Designing a nanobody against a Thiodiazotropha GST N-terminal domain-containing protein

A loop cysteine, the first of a closely spaced pair, marked the site studied here, with a phenylalanine and a tyrosine nearby. The target was a GST N-terminal domain-containing protein from Thiodiazotropha, possibly just one domain of it, and the binder was a nanobody. All structures and binding effects below were computed, and none was measured.

Target sequence: MMLHWLTSLISKPLRRDPARQRQVDQQTSRLALYHFPICPYCIKVNRVIRKLNLKIEQRNAASDSNWADELQQFGGKLQTPCLKIQQQDGDRWLYESDDIIRYLRQNFATPEDLAKDPST

Starting nanobody: DVQLVESGGGLVQPGGSLRLSCAASGRSFSIYAMGWFRQAPGKEREFVVAIDSDGSTKDAVSLEGRFTISRDNAKNTVYLQINSLRPEDTAVYYCASLIRVGSGDSFAAYKSAYWGQGTLVTVSS

In silico complex, binder last:
């Protein structure tokens, strides 16, 4: 496979059926990514967020000490990236870029999400 | 949102000792890992030593334990004790606050969030 056409295909965000996209956006409104923008692991997570066409709040823990304080106090350690997942029974704080990416793919790259994307 | 000011630099003789201070302002000092870096003339800035919020330390292996970091969270201050000074230790020394960006135990798992302006240490005969 030639690298330049793969890069073109990989860079295109996922397109969903509009009703599914509204459902996804409602679900991702319960998510926040605590990040440090120049961190390679944070960049890797954000590349997946873009590819999956997700709207996730970005909380810069390096430039805003309030986000750093929340991450330490409620997440348990001042480490980025961390995905905060708002749930009915309390918040889940998911560390590690590979685990975050796995979560995002499991929830937002389902067969329903992929049904209208012929380029993948 | 954190400001860092280094002090305690100066002229010292080889074999001497020096203690640097880094005063932090801001309410979040105690949650940051803190680090000391140095930049000799014509060289890139290099890592010296760091202390995590729990007090655990990591240092550059090449420095042979001559550099000791400590912190006093009540005073929002980080210290660097430098012993057995050598001419090659001549540099501007910088304090930085650090955020963990990986799960490894090496310095590569940290990125600098805030920097001080530096304090000059000169070691001359």
């Amino acid at each position: 496979m030639m690298l330049h056409w793969l890069t073109s295909l990989i860079s295109k965000p996922l397109r969903r059926d509009p009703a599914r996209q509204r459902q996804v956006d409602q679900q991702t409104s319960r998510l926040a990514l605590y990040h440090f923008p120049i961190c390679p692991y944070c960049i890797k997570v954000n590349r997946v967020i873009r590819k999956l066409n997700l709207k996730i709040e970005q909380r810069n823990a390096a430039s805003d000490s309030n986000w750093a304080d929340e991450l330490q106090q409620f997440g348990g350690k001042l480490q980025t990236p961390c995905l905060k997942i708002q749930q009915q029974d309390g918040d889940r704080w998911l560390y590690e870029s590979d685990d975050i990416i796995r979560y995002l793919r499991q929830n937002f790259a389902t067969p329903e999400d992929l049904a209208k994307d012929p380029s993948t | 949102d954190v400001q860092l000011v280094e002090s305690g630099g100066g002229l010292v003789q080889p074999g001497g000792s020096l203690r640097l201070s880094c005063a932090a302002s801001g309410r979040s000092f105690s949650i940051y890992a803190m680090g000391w870096f140095r930049q000799a003339p014509g060289k890139e800035r290099e890592f010296v030593v760091a202390i995590d919020s729990d007090g655990s330390t990591k240092d550059a292996v090449s420095l042979e334990g001559r550099f000791t970091i400590s912190r006093d969270n009540a005073k929002n201050t980080v210290y660097l004790q430098i012993n057995s000074l050598r001419p090659e230790d001549t540099a501007v020394y910088y304090c930085a606050s650090l955020i963990r960006v990986g799960s490894g135990d090496s310095f590569a798992a940290y990125k600098s969030a805030y920097w001080g302006q530096g304090t000059l240490v000169t070691v001359s005969s």

Residues were numbered sequentially along each chain, not by an antibody convention. In the starting model, CDR1 lay against target Ala68, Asp69, Gln72 and Leu78, while CDR3 reached the target loops carrying Phe36, Cys39, Ala62 and Thr80. A script chose the substitutions, applying each set to the best design so far, called the template.

1. V101H placed histidine in CDR3, where valine had rested against target Cys39. The design was predicted to bind worse than the template. It had no reliable pose from which to read new contacts, but the larger, more polar ring may have suited the spot less well than a compact hydrocarbon.

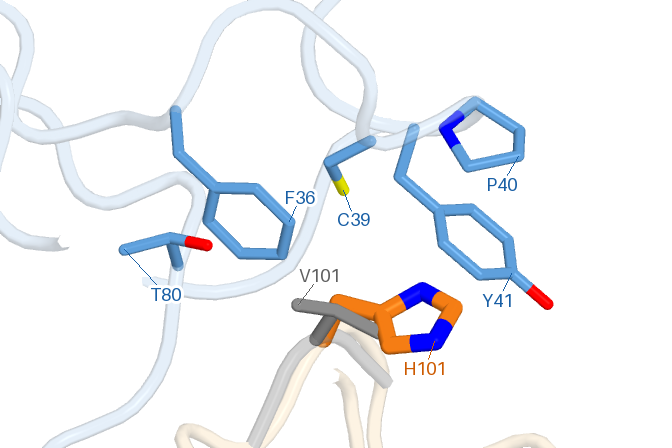
V101H is shown with target Cys39 and Tyr41, with the old side chain in gray, the new one in orange and target residues in blue. In every panel, a dashed line is a polar contact in that particular model; the text goes by what most predictions agree on, which may be fewer bonds.

2. V101H+S112W again replaced the valine on target Cys39, along with a CDR3 serine that only grazed target Phe36. The modelled interface deteriorated greatly, leaving the binder's placement uncertain. Since histidine alone had cost less, the bulky tryptophan probably added a difficulty of its own.

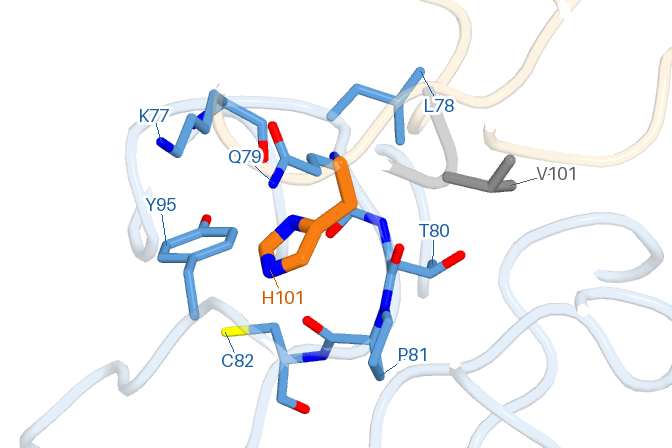
V101H is laid onto the earlier design's pose, with target Leu78, Gln79 and Thr80.

3. V101P+G102S changed the same valine and the next glycine, which had brushed target Tyr41 and Gln79. By the score, this design was far inferior, and no dependable complex emerged. Proline restricts the backbone and losing glycine reduces its freedom, so either could have disturbed the shape of CDR3.

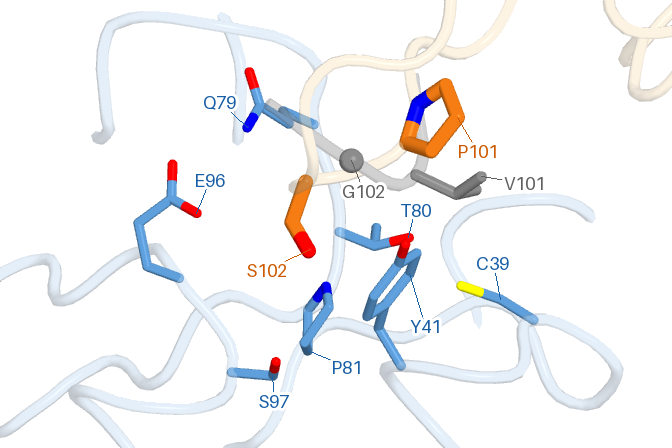
V101P+G102S is shown with target Cys39, Tyr41 and Gln79.

4. G102R+A113L enlarged two CDR3 residues, the glycine near target Tyr41 and Gln79 and an alanine lying on target Ala62. The pair was predicted to bind better and became the template. Binder Arg102 packed against target Tyr41 and hydrogen-bonded to it, while binder Leu113 covered target Phe36 as well as Ala62. Elsewhere, binder Ile99 traded target Ala62 for Phe36, binder Val101 reached target Tyr41, and binder Ser103 gained a backbone hydrogen bond to target Glu96. Binder Asp1 lost its hydrogen bonds to target Ser65. Fuller coverage of the two aromatic rings plausibly explained the gain, although neither substitution was tested alone.

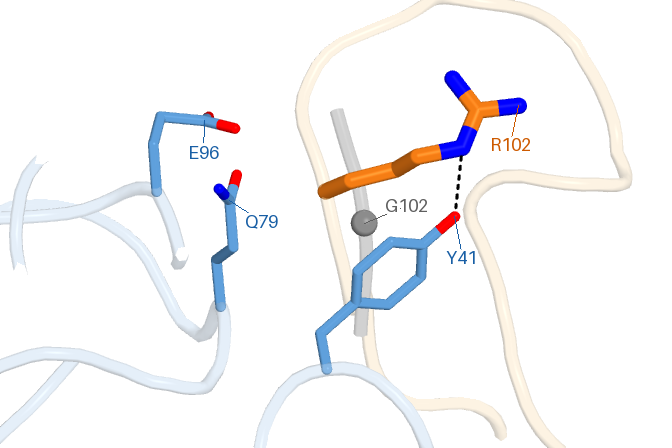
G102R is shown with target Tyr41, Gln79 and Glu96.

5. R100D reversed the charge of a CDR3 arginine that lay along target Gln79 and shared a backbone-to-backbone hydrogen bond with target Thr80. This was expected to hurt severely. The binder could not be placed with confidence. Aspartate was perhaps too short to keep the packing, and its charge may have been unwelcome at a site with several acidic residues.

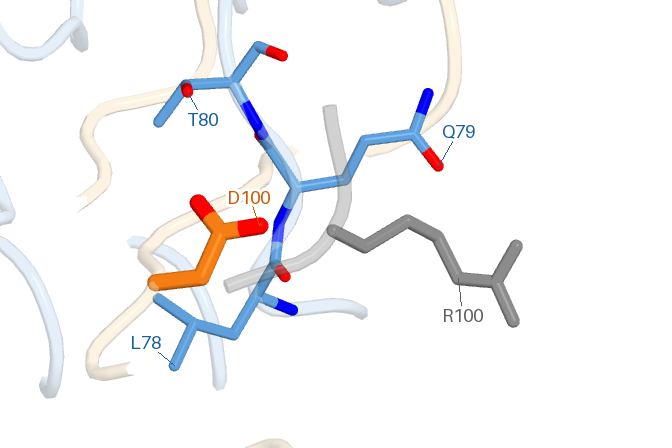
R100D is laid onto the earlier design's pose, with target Leu78, Gln79 and Thr80.

6. R27K altered a CDR1 arginine that touched target Asp64, hydrogen-bonded to target Asn66 and the Ser65 backbone, and formed a salt bridge with target Asp69. The design was expected to be a weaker binder, and its pose was uncertain. Lysine kept the charge, which suggested that arginine's broad, multiply hydrogen-bonding guanidinium group also mattered.

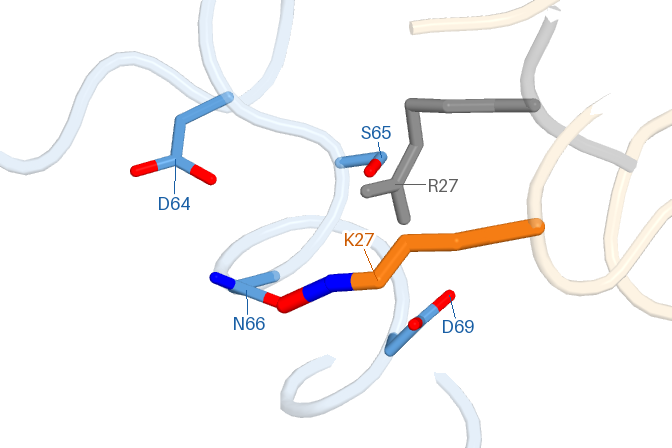
R27K is shown with target Asp64, Ser65, Asn66 and Asp69.

7. S103T added a methyl group to the CDR3 serine, which held target Glu96 through backbone and side-chain hydrogen bonds. Predicted binding was much worse, with no trustworthy pose. The hydroxyl remained, so threonine's branch may have crowded the loop or turned that group away from its partner.

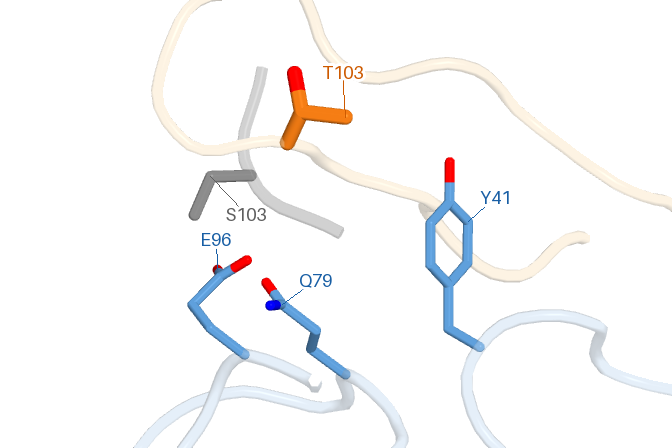
S103T is laid onto the earlier design's pose, with target Tyr41, Gln79 and Glu96.

8. I31L+I99P replaced two isoleucines. The one in CDR1 had contacted target Ala68, Asp69, Gln72 and Leu78, and the one in CDR3 had bridged target Phe36 and Leu78. The result was far inferior by the score and gave no reliable contacts. Packing around target Leu78 may have suffered from either change.

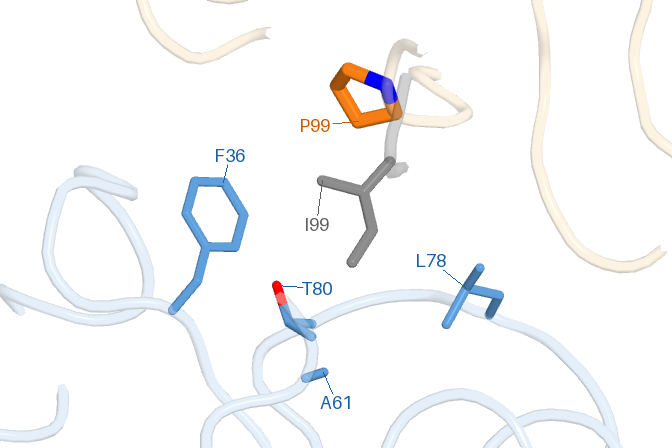
I99P is laid onto the earlier design's pose, with target Phe36, Ala61 and Leu78.

9. I99L exchanged the isoleucine between target Phe36 and Leu78 for its isomer. The modelled interface deteriorated sharply, and the pose became doubtful. Because size and hydrophobicity hardly changed, the position of the branch probably mattered. A chemically conservative substitution can still be a large change in shape.

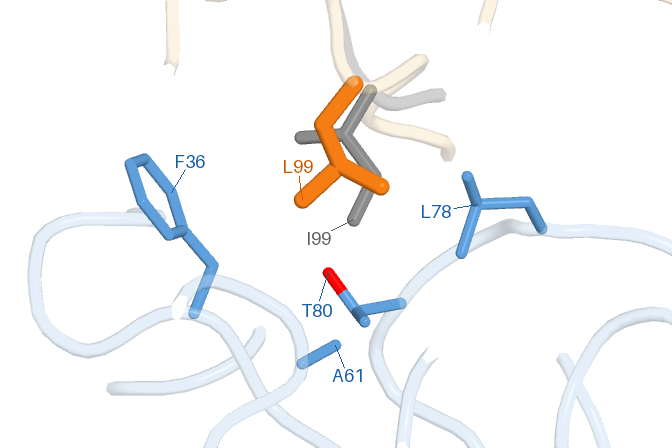
I99L is shown with target Phe36, Ala61 and Leu78.

10. R27W+I31L changed the CDR1 arginine paired with target Asp69 and the isoleucine spanning target Leu78 and the Ala68 helix. This design was expected to be a much weaker binder, and it found no convincing pose. Lost polar bonds, altered packing or both could have been responsible. I31L was never tried alone, so its own effect stayed unknown.

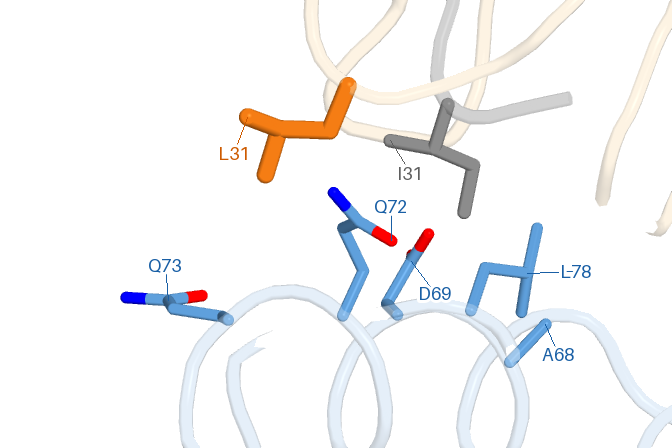
I31L is shown with target Ala68, Asp69, Gln72 and Leu78.

11. V101F introduced a phenyl ring where the binder's valine now sat among target Phe36, Cys39 and Tyr41. It was predicted to bind far worse, without a dependable pose. Taken with the histidine and proline designs, this suggested that the position needed valine's small, branched shape as well as its hydrophobicity.

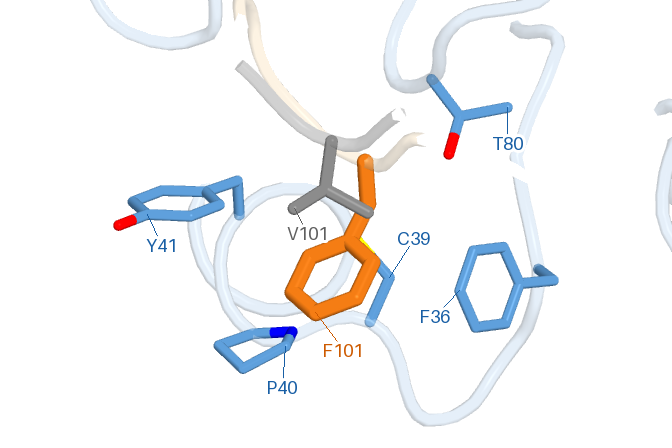
V101F is shown with target Phe36, Cys39 and Tyr41.

12. K111A shortened a CDR3 lysine that had leaned on target Phe36 and Pro40. The design was superior by the score and became the template. Binder Ala111 made no lasting contact with the target, so new contacts did not explain the gain. One possibility was that holding a charged, flexible chain beside a nonpolar patch had cost more than its packing returned.

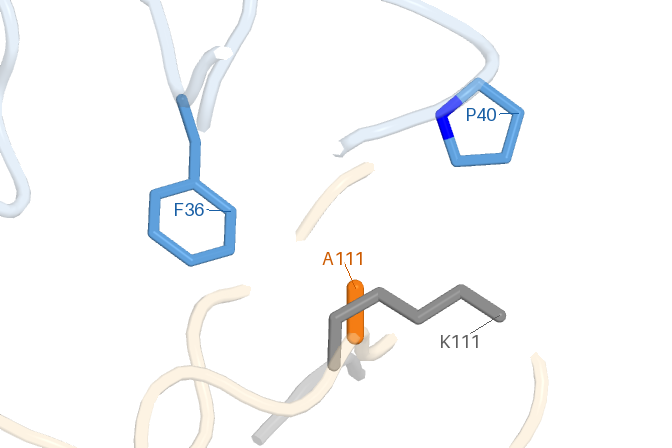
K111A is shown with target Phe36 and Pro40.

13. Y32V replaced a CDR1 tyrosine that rested on target Leu78 and hydrogen-bonded to the backbone of target Ala61. The substitution was expected to hurt greatly, and the model offered no secure placement. Valine has neither the reach nor the hydroxyl of tyrosine, and probably could not serve both partners.

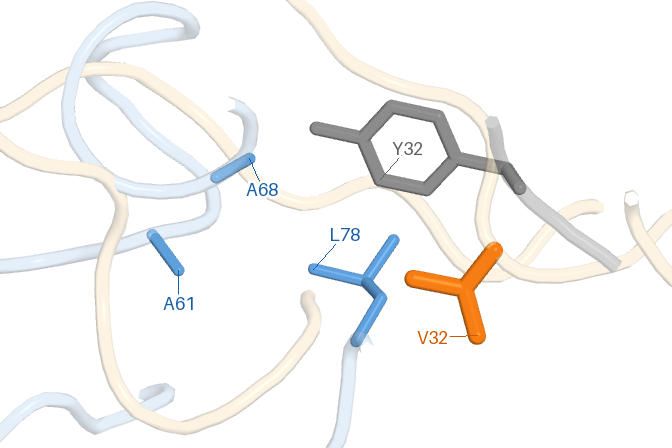
Y32V is laid onto the earlier design's pose, with target Ala61, Ala68 and Leu78.

14. Y32I put isoleucine in place of that same tyrosine, the partner of target Ala61 and Leu78. Again the design was predicted to bind much worse, with an unresolved pose. One more carbon than valine did not restore the score, pointing to a need for the ring, the hydroxyl or both.

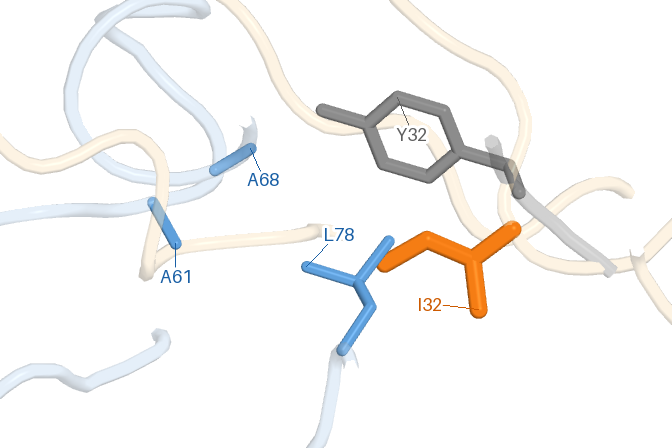
Y32I is laid onto the earlier design's pose, with target Ala61, Ala68 and Leu78.

15. L113F made an aromatic residue of the CDR3 leucine covering target Phe36 and Ala62. The modelled interface improved greatly, and this design became the template. Binder Phe113 kept the same two partners, while binder Tyr32 gained a contact with target Ala68. The likely reason was a better fit, with a broad, flat ring complementing target Phe36 more closely than leucine had.

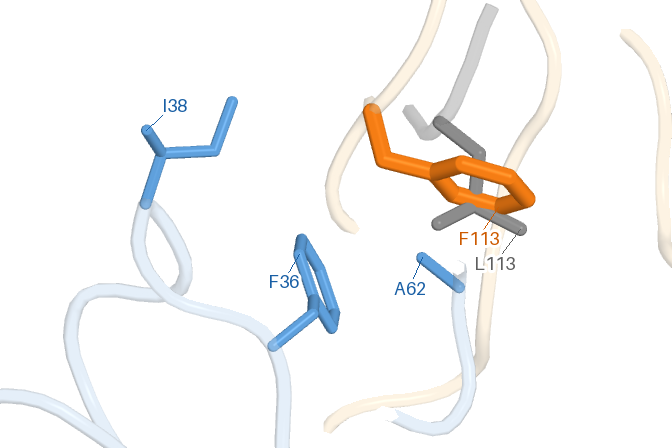
L113F is shown with target Phe36, Ile38 and Ala62.

16. R27Y replaced the CDR1 arginine, which in this template hydrogen-bonded to the backbones of target Ala62 and Ser63. The design was inferior by the score and was not kept. Binder Tyr27 found no stable partner, although binder Ser28 gained a hydrogen bond to target Ser65. That bond apparently did not make up for those the arginine had supplied.

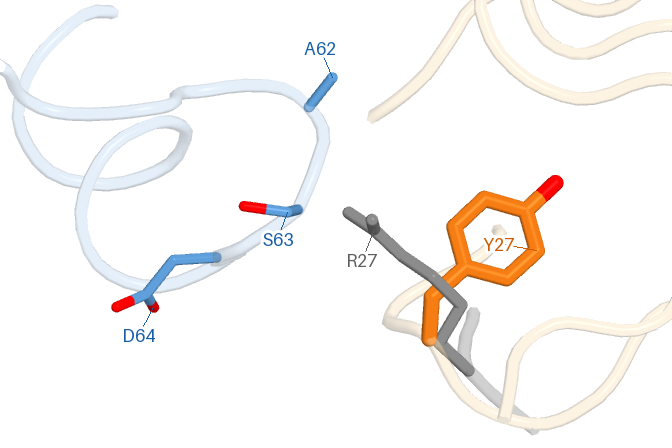
R27Y is shown with target Ala62, Ser63 and Asp64.

The best design overall was design 15, which carried G102R+K111A+A113F relative to the start. It was predicted to bind far better than the starting nanobody, and its interface was modelled with confidence.

Final nanobody: DVQLVESGGGLVQPGGSLRLSCAASGRSFSIYAMGWFRQAPGKEREFVVAIDSDGSTKDAVSLEGRFTISRDNAKNTVYLQINSLRPEDTAVYYCASLIRVRSGDSFAAYASFYWGQGTLVTVSS

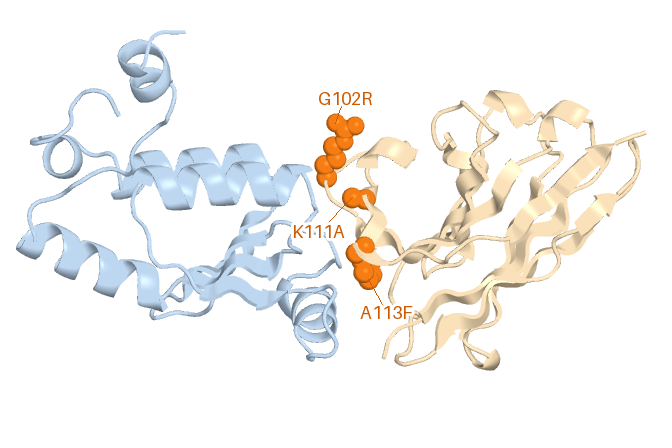
The whole final complex is shown with the target in pale blue, the binder in pale orange and the side chains that differ from the start as orange spheres.

The predictions favored a CDR3 that covered the target's aromatic residues with closely fitting side chains: phenylalanine at 113 against target Phe36 and Ala62, isoleucine at 99 between target Phe36 and Leu78, and a compact valine at 101 among target Phe36, Cys39 and Tyr41. Polar residues completed the loop. Binder Arg100 lay on target Gln79 and paired its backbone with target Thr80, binder Ser103 bonded to target Glu96, and binder Arg102 engaged target Tyr41, though its separate contribution was not established. At binder position 111, alanine was preferred to lysine.

In CDR1, the predictions favored tyrosine at 32, to span target Ala61 and Leu78, and arginine at 27, to donate hydrogen bonds to the target. Binder Ile31 remained against the target helix. The changes to avoid were rings at binder position 101, aspartate at 100, smaller aliphatic residues at 32, and lysine or aromatic residues at 27. Even the close exchanges I99L and S103T were strongly disfavored, suggesting that this site needed the exact shape of a side chain as much as its chemical class.